# Sequence changes in an antibody Fv directed at an acyl carrier protein

The target was an acyl carrier protein from Actinomycetes, a small protein of the kind that carries growing acyl chains during biosynthesis. The binder was an antibody Fv. The two starting sequences were as follows.

Target sequence: MNAIEDRLAHLLTTRFGLTTGDLHRDATFADLEIDSISLVELAVISESEFGVALGEDEFTKDHTLRTAAELLAGKGARV

Starting Fv, VH then VL: VH: EVQLQESGAELMKPGASVKISCKATGYTSTNKEMEWIKQRPGHSLEWIGEIDIESGDTYYNEKVKGKVTFTADASSNTAYMQLSSLTSEDSAVYYCARIQNGNFYWGQGTTLTVSS VL: DIELTQSPATLSVTPGDSVSLSCRASQSVGKILHWYQQKSHESPRLLIKYRNRLVSGIPSRFSGSGSGTDFTLSINSVETEDFGVYFCQQTQGRPWTFGGGTKLDIK

Computed backbone of the complex, before any changes:
């Protein structure tokens, strides 16, 4: 996983109660059983953590760690 | 949708080398990992390893070190697997596979027959 | 290596029966376990991903459950097209591994 993916995974494990054994970079957030409220919270936290403008609806259940990281990188996120 | 097209069946003699290809089409994502899986007749599936088509980085199952070499051509989105010093134990169907956007894609399989 | 043990090796049933196939991992794989169907001379077909996520286009009579080390594939009311071999696969850790398979046969 790349550095942005690692930070997202860290947020999911430390802030959202997932374990590392439940994560895979190409599983969708739906596959990981992450609900809509948690995705909104992840977007809010990610905006602060990565210093990017991120709408609350920009992370969807069809995103993966990989594609969410690509979205953040496309908005200028750095680690 | 991603489709994986493998090269055709091969009939080889012991001691030869063979190179099997897997071309991905319908691509819409930056995921570049390609997996290789072996299945001998009447046996289960065995993961051989993976290659990142863009970087060329490889990971091999320890059981196949020295037998298998992965290469790739990023411009054509094609992965290759070379098997060397063929024996009858190498007779199998070889699949390429990939996970992309939560979906799993498999090639149609390449049958390799090694006979004297 | 994470070993996956499938049971039973062969299961003979009549169309219309409901069945459960077991896959046990030698160590925890969390939710990262997948189920395939393979018919003679065909590529494996993914049925269930991430323990319980039904793949698009797969009939709803298939379902999956479990986590950690114990996983089950269930087929409610087996149909004739369901006969074949079923494999579980983990992708939690390298090397990726497959179970030995369960053959679903017509009684």
């Amino acid at each position: 996983m790349n550095a942005i993916e690692d930070r997202l995974a860290h947020l999911l494990t430390t802030r959202f109660g997932l374990t590392t054994g439940d994560l895979h970079r190409d599983a969708t957030f739906a596959d990981l059983e992450i609900d809509s409220i948690s995705l909104v919270e992840l977007a809010v936290i990610s905006e602060s953590e990565f210093g990017v403008a991120l709408g609350e609806d920009e992370f969807t259940k069809d995103h993966t760690l990989r594609t969410a990281a690509e979205l953040l990188a496309g908005k200028g996120a750095r680690v | 949708e991603v489709q994986l097209q493998e090269s055709g069946a091969e009939l080889m003699k012991p001691g030869a080398s063979v190179k099997i290809s897997c071309k991905a089409t319908g691509y819409t994502s930056t995921n570049k990992e390609m997996e290789w899986i072996k299945q001998r007749p009447g046996h289960s599936l065995e993961w051989i390893g993976e290659i990142d088509i863009e970087s060329g980085d490889t990971y091999y199952n320890e059981k196949v070190k020295g037998k298998v070499t992965f290469t790739a051509d990023a411009s054509s989105n094609t992965a290759y697997m070379q098997l060397s010093s063929l024996t009858s134990e190498d007779s199998a169907v070889y699949y390429c596979a990939r996970i992309q956007n939560g979906n799993f894609y498999w090639g149609q399989g390449t049958t390799l027959t090694v006979s004297s | 290596d994470i070993e996956l043990t499938q049971s039973p090796a062969t299961l003979s049933v009549t169309p219309g029966d409901s069945v459960s196939l077991s896959c046990r991992a030698s160590q925890s794989v969390g939710k990262i376990l997948h189920w395939y169907q393979q018919k003679s001379h065909e590529s494996p077909r993914l049925l269930i991903k991430y323990r319980n996520r039904l793949v698009s286009g797969i009939p709803s009579r298939f379902s999956g459950s479990g986590s950690g080390t114990d996983f089950t594939l269930s087929i409610n009311s087996v149909e004739t097209e369901d006969f074949g071999v079923y494999f579980c696969q983990q992708t939690q850790g390298r090397p990726w591994t497959f179970g030995g398979g369960t053959k679903l046969d017509i009684k």

Residues are numbered sequentially along each chain. The prefixes H: and L: mark the binder's heavy and light chains, and target residues are identified as such. Every structure and every outcome below was computed, not measured.

## The site and the starting interface

The modelled site joined a loop (target L23 to T28, with H24 and R25 prominent) to short helical stretches containing D22, A30, D31 and R66. It was strongly charged: acidic D22, D26, D31 and E33 lay close to basic R25 and R66. In the starting design, the light chain set L:K31, L:K49, L:R51 and L:R53 against target acids, while H:E33 faced R25 and R66. The starting design served as the first parent, the running best against which each candidate was compared.

## L:K49Y

The first candidate replaced L:K49, a framework residue beside CDR-L2 whose side chain formed a salt bridge with target D31. It ranked worse than the parent in the prediction and was not carried forward. The variant's pose was too uncertain to assign contacts to Y49. Tyrosine has no positive charge, so the loss of the pairing with D31 is a likely reason.

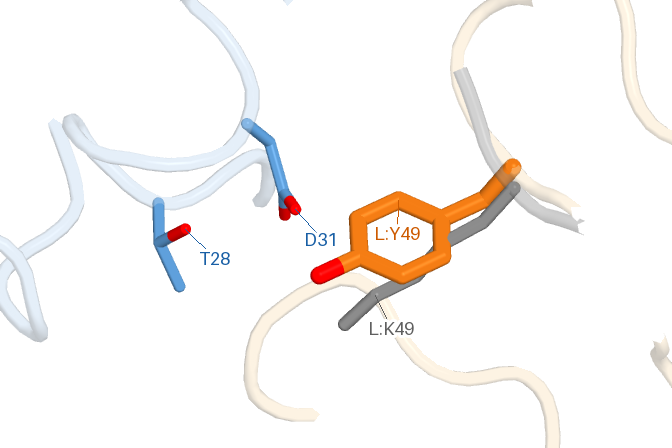
The mutation L:K49Y laid onto the earlier design's pose, with the old side chain in gray, the new one in orange, and target residues T28 and D31 in blue. Each close-up shows one of several predicted models, with close polar atoms joined by dashes; the description keeps to bonds found in a majority of the models.

## H:N31D

H:N31, in CDR-H1, hydrogen-bonded to target D26 and lay against R66. The mutation made it acidic. By the score the candidate was inferior, and the parent stayed in place. No reliable pose was available for D31, but a second acid beside target D26 would probably be repelled.

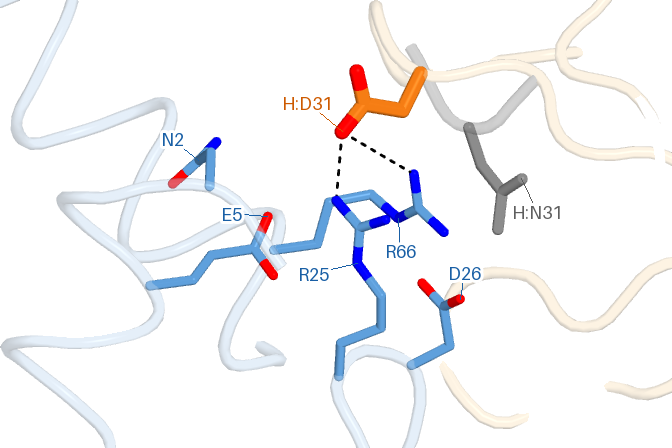
The mutation H:N31D, shown with target residues N2, E5, R25, D26 and R66.

## L:T91D

L:T91, in CDR-L3, sat near target H24 without making a firm contact. Replacing it with aspartate increased predicted affinity by a wide margin, and the candidate became the new parent. D91 now hydrogen-bonded to H24. Elsewhere, the backbone of L:K31 gained a hydrogen bond to D22, and L:Q92 gained one to the backbone of G21. An acidic side chain plausibly suits a histidine neighbor better than threonine does.

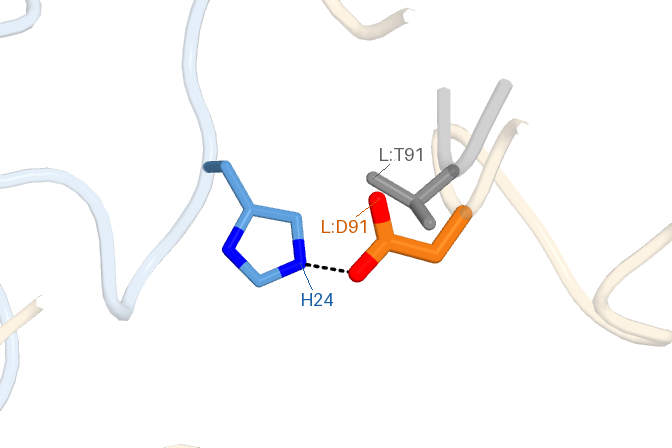
The mutation L:T91D, shown with target residue H24.

## H:K32Y + L:K31R

Two CDR1 positions changed together. H:K32 had no steady contact with the target; L:K31 touched D22 and hydrogen-bonded to it through its backbone. The pair came out far ahead in the prediction and was carried forward. H:Y32 now rested on target R66. L:R31 kept the D22 contacts and added a salt bridge with E33 and a hydrogen bond to the backbone of D31, while the L:Q92 hydrogen bond was lost. Arginine's new contacts with the acidic edge may have helped, but the effects of the two mutations cannot be separated.

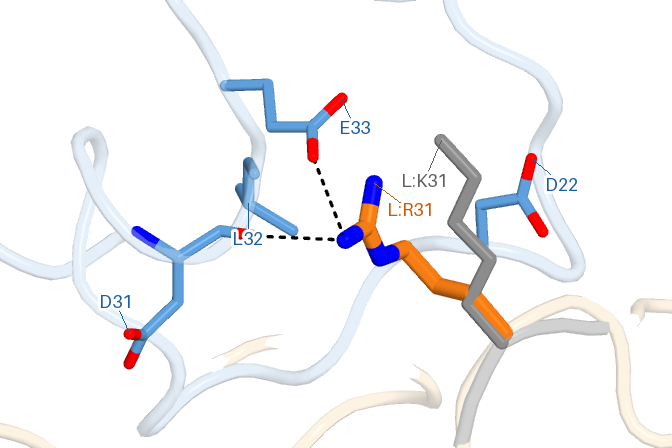
The mutation L:K31R, shown with target residues D22, D31, L32 and E33.

## H:I53T + H:S55D

Both positions lie in CDR-H2, and neither parent residue had a steady target contact. Predicted binding was essentially unchanged, so the parent was kept. The new side chains made no steady contact either, which is consistent with a loop at the margin of the site.

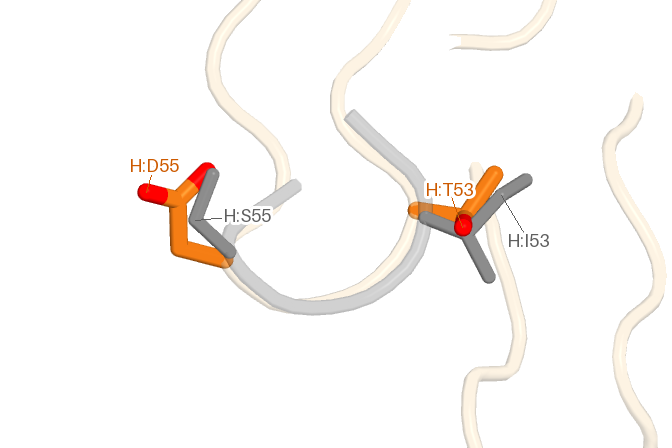
The mutations H:I53T and H:S55D, with no target residue close enough to be drawn.

## H:D52N + H:I53T + H:N101D

H:D52 and H:I53, in CDR-H2, made no steady contact. H:N101, in CDR-H3, only came near target D26, T28, T64 and T67. The triple candidate was superior by the score and became the parent. Yet the listed contacts were the same before and after: N52 and T53 remained clear of the target, and D101 stayed at the edge of the same four residues. The contacts therefore do not explain the gain, and it cannot be assigned to any one mutation.

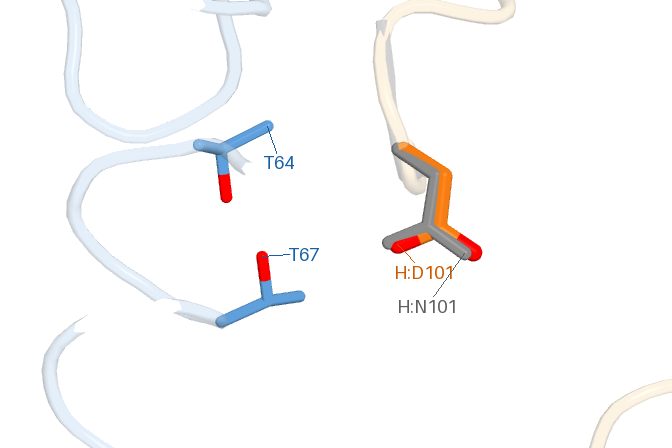
The mutation H:N101D, shown with target residues T64 and T67.

## H:N31D in the later parent

The same mutation was tried in the altered background, where H:N31 touched the target through a backbone hydrogen bond to R66 and its earlier hydrogen bond to D26 was absent. The candidate ranked level with the parent, which was retained. D31 kept the backbone bond, although its charge now lay near that of target E70. A contact made by the backbone should depend little on the side chain, which may be why the change was tolerated here.

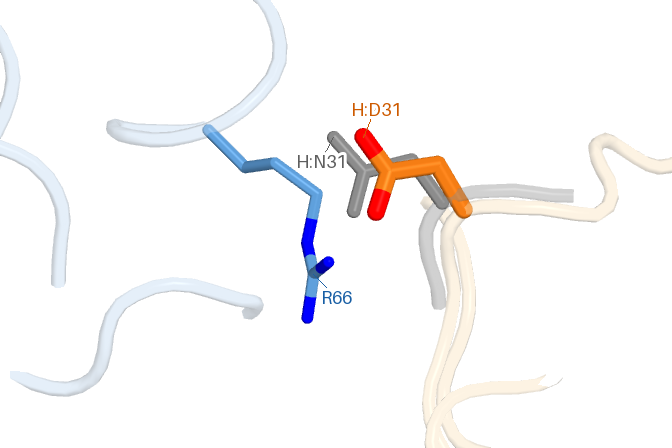
The mutation H:N31D in the later parent, shown with target residue R66.

## H:E33L + L:R53Y + L:D91N

This candidate altered three contact residues. H:E33 formed salt bridges with target R25 and R66, despite lying close to acidic D26; L:R53 paired with D31 and lay against A30; L:D91 hydrogen-bonded to H24. Predicted affinity decreased sharply, and the parent stood. No confident arrangement emerged for the new residues. All three mutations removed a charge from a charged site, a probable cause, though their shares are unknown.

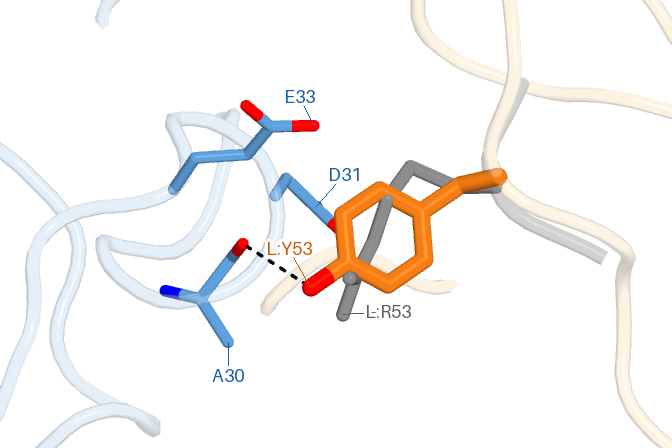
The mutation L:R53Y, shown with target residues A30, D31 and E33.

## H:Y32G + L:V29I + L:Y50H

H:Y32 lay against target R66, L:V29 sat at the fringe near G21, and L:Y50 covered H24, A27 and D31. The combination ranked far worse and was set aside. G32 hardly reached R66, I29 remained peripheral, and H50 kept A27 and D31 but lost H24. H:E33 also lost its salt bridge with R25, and H:G102 its backbone hydrogen bond with D26, although L:R31 gained a salt bridge with D22. Loss of the tyrosine ring at H:32 is a reasonable explanation, but not an isolated one.

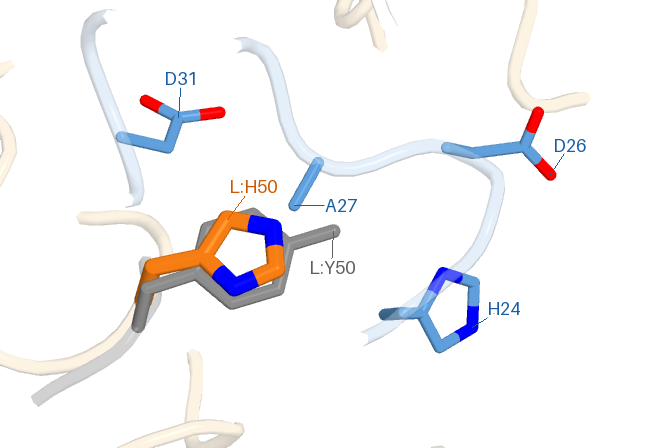
The mutation L:Y50H, shown with target residues H24, D26, A27 and D31.

## H:G102R

H:G102, in CDR-H3, made a backbone-to-backbone hydrogen bond with target D26. Arginine was substituted alone. The candidate came out far behind in the prediction, leaving the parent unchanged. R102 gained a salt bridge with D62 and contact with T28, but the bond to D26 disappeared. The long side chain probably could not be accommodated without disturbing the close approach that glycine allowed.

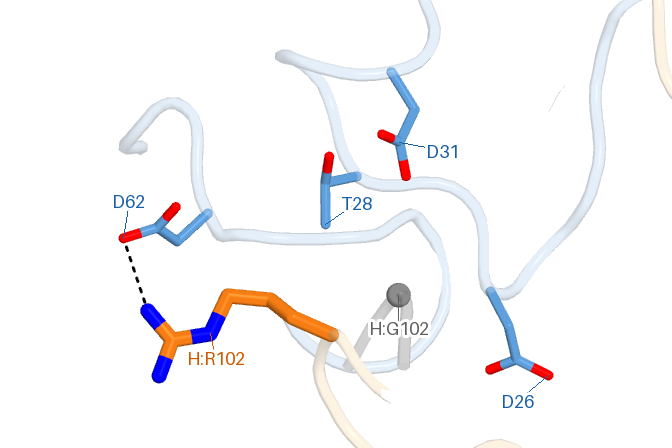
The mutation H:G102R, shown with target residues D26, T28, D31 and D62.

## H:Y32F + H:E33N

Here H:Y32, resting on target R66, lost its hydroxyl, and H:E33, paired with R25 and R66, lost its charge. Predicted binding was greatly reduced, and the parent was kept. The model gave no dependable contacts for F32 or N33. Since asparagine cannot form glutamate's salt bridges, that loss is a likely contributor; the effect of Y32F remains unresolved.

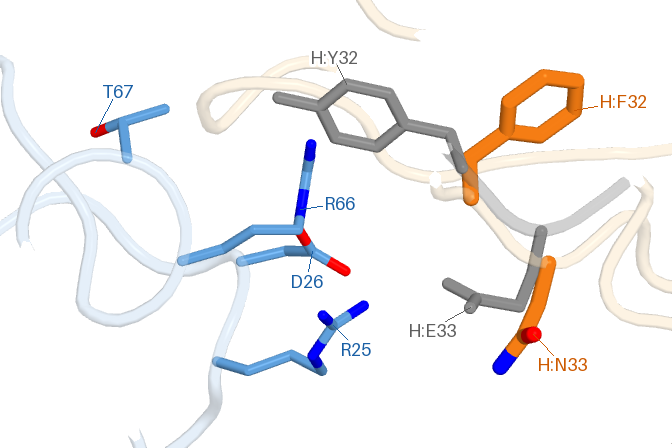
The mutations H:Y32F and H:E33N, shown with target residues R25, D26, R66 and T67.

## H:Y32N + L:N52S + L:D91L

The parent residues contacted target R66 (H:Y32), E33 (L:N52, by a hydrogen bond) and H24 (L:D91, also by a hydrogen bond). By the score this candidate was inferior by a large margin, and it was not adopted. N32 had no steady contact, S52 only approached E33, and L91 only approached H24. New contacts from H:T30 to E70, H:N31 to R66 and L:R31 to L32 did not compensate. The shorter or nonpolar replacements plausibly gave up too much contact together.

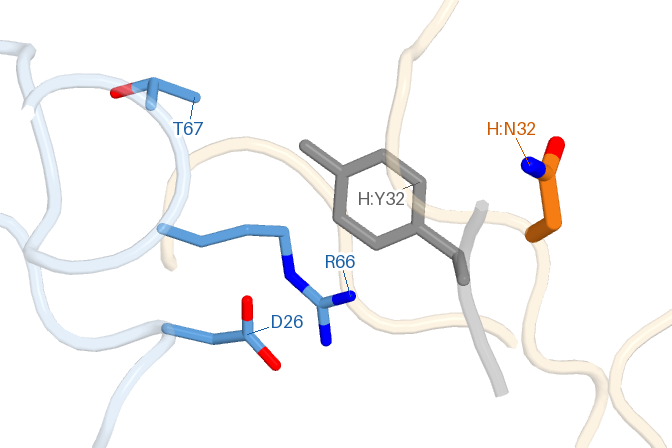
The mutation H:Y32N, shown with target residues D26, R66 and T67.

## H:D101H + L:R51H + L:R53L

H:D101 and L:R51 were peripheral, the latter near target E33, whereas L:R53 paired with D31 and touched A30. The candidate ranked far worse, and the parent remained. The binder was modelled in a different pose: H101 met R15 through a backbone-to-backbone hydrogen bond and lay against F16, L53 touched V40, and H51 had no steady contact. Removing the charge at L:R53 may have weakened the original placement, but the shift cannot be traced to one mutation.

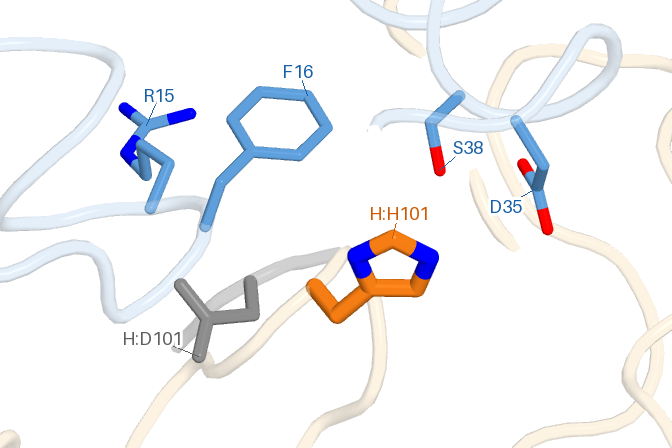
The mutation H:D101H, with the old binder laid onto the new pose and target residues R15, F16, D35 and S38 shown.

## H:Y32F + H:G102L + L:R31L

This set changed the tyrosine on target R66, the glycine bonded to D26, and L:R31, which contacted D22, D31 and E33. Predicted affinity fell heavily, and the candidate was dropped. No trustworthy pose showed where the new side chains went. Leucine cannot replace arginine's charge beside E33, one likely factor among three changes.

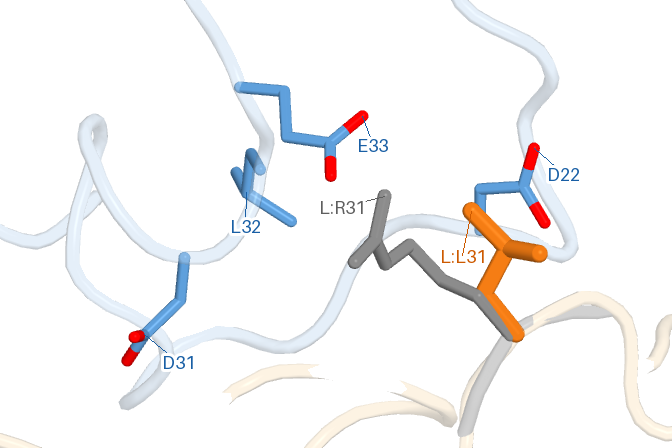
The mutation L:R31L laid onto the earlier design's pose, with target residues D22, D31, L32 and E33 shown.

## L:Y50F

L:Y50, in CDR-L2, lay against target H24, A27 and D31. This single mutation removed only its hydroxyl. Predicted binding was about the same, and the parent was retained. F50 kept all three contacts, and H:I99 gained one with H24. The aromatic ring, not the hydroxyl, appears to do most of the work.

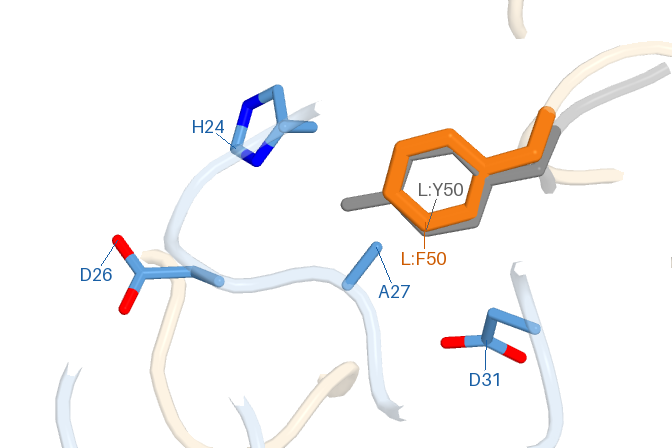
The mutation L:Y50F, shown with target residues H24, D26, A27 and D31.

## L:G30S + L:I32T + L:R53K

L:G30 lay near target G21 and D22, L:I32 covered D22 and H24, and L:R53 paired with D31 beside A30. Together the mutations ranked worse, and the parent was kept. S30 gained a hydrogen bond to D22, but T32 retained only a marginal approach to G21, and K53 moved its salt bridge from D31 to E33. L:R31 also lost its hydrogen bonds to D22 and the D31 backbone, while gaining a salt bridge with D22. The smaller, more polar threonine may have cost nonpolar contact, though the three effects are inseparable.

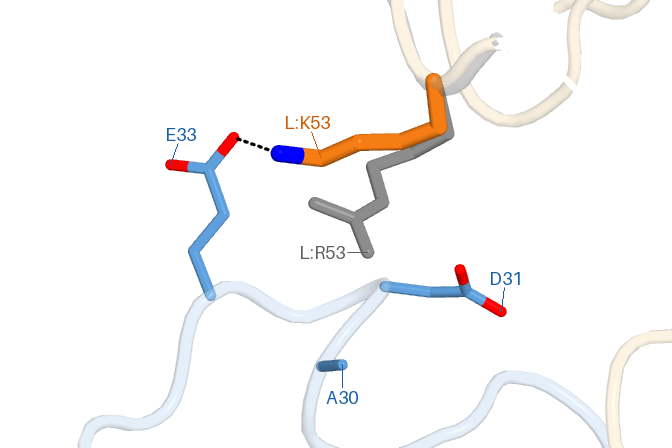
The mutation L:R53K, shown with target residues A30, D31 and E33.

## The resulting design

The best design overall was the parent established by H:D52N + H:I53T + H:N101D, which also carried L:T91D, H:K32Y and L:K31R. Its predicted binding was far better than that of the starting Fv.

Final Fv, VH then VL: VH: EVQLQESGAELMKPGASVKISCKATGYTSTNYEMEWIKQRPGHSLEWIGEINTESGDTYYNEKVKGKVTFTADASSNTAYMQLSSLTSEDSAVYYCARIQDGNFYWGQGTTLTVSS VL: DIELTQSPATLSVTPGDSVSLSCRASQSVGRILHWYQQKSHESPRLLIKYRNRLVSGIPSRFSGSGSGTDFTLSINSVETEDFGVYFCQQDQGRPWTFGGGTKLDIK

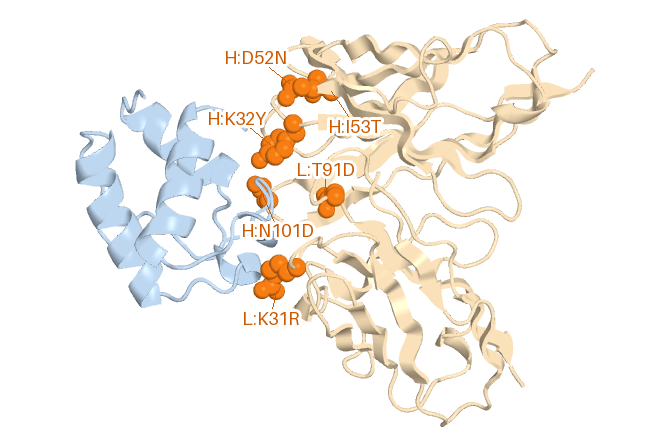
The whole final complex, with the target in pale blue, the binder in pale orange, and the side chains that differ from the start as orange spheres.

## What this target wants from a binder

The predictions favor a binder that matches the site's charges. Against target D22, D31 and E33, they favor basic side chains at L:31, L:49 and L:53. Only L:K49 was tested alone; the evidence for the other two comes from combinations. Opposite R25 and R66, an acid at H:33 is favored, again from combined changes, and an acid at L:91 suits H24, where the predicted gain came from a single mutation.

Between these charges, an aromatic ring is favored at L:50, with or without its hydroxyl. Tyrosine at H:32 appears useful, but no replacement there was tested alone. A nonpolar residue at L:32 is a more tentative preference. At H:102, glycine is favored where the chains approach closely, and arginine there should be avoided.

Also best avoided are uncharged replacements for the paired basic residues, and an added acid at H:31 when that side chain faces D26. CDR-H2 made no steady contact, so changes there are hard to judge from the interface alone.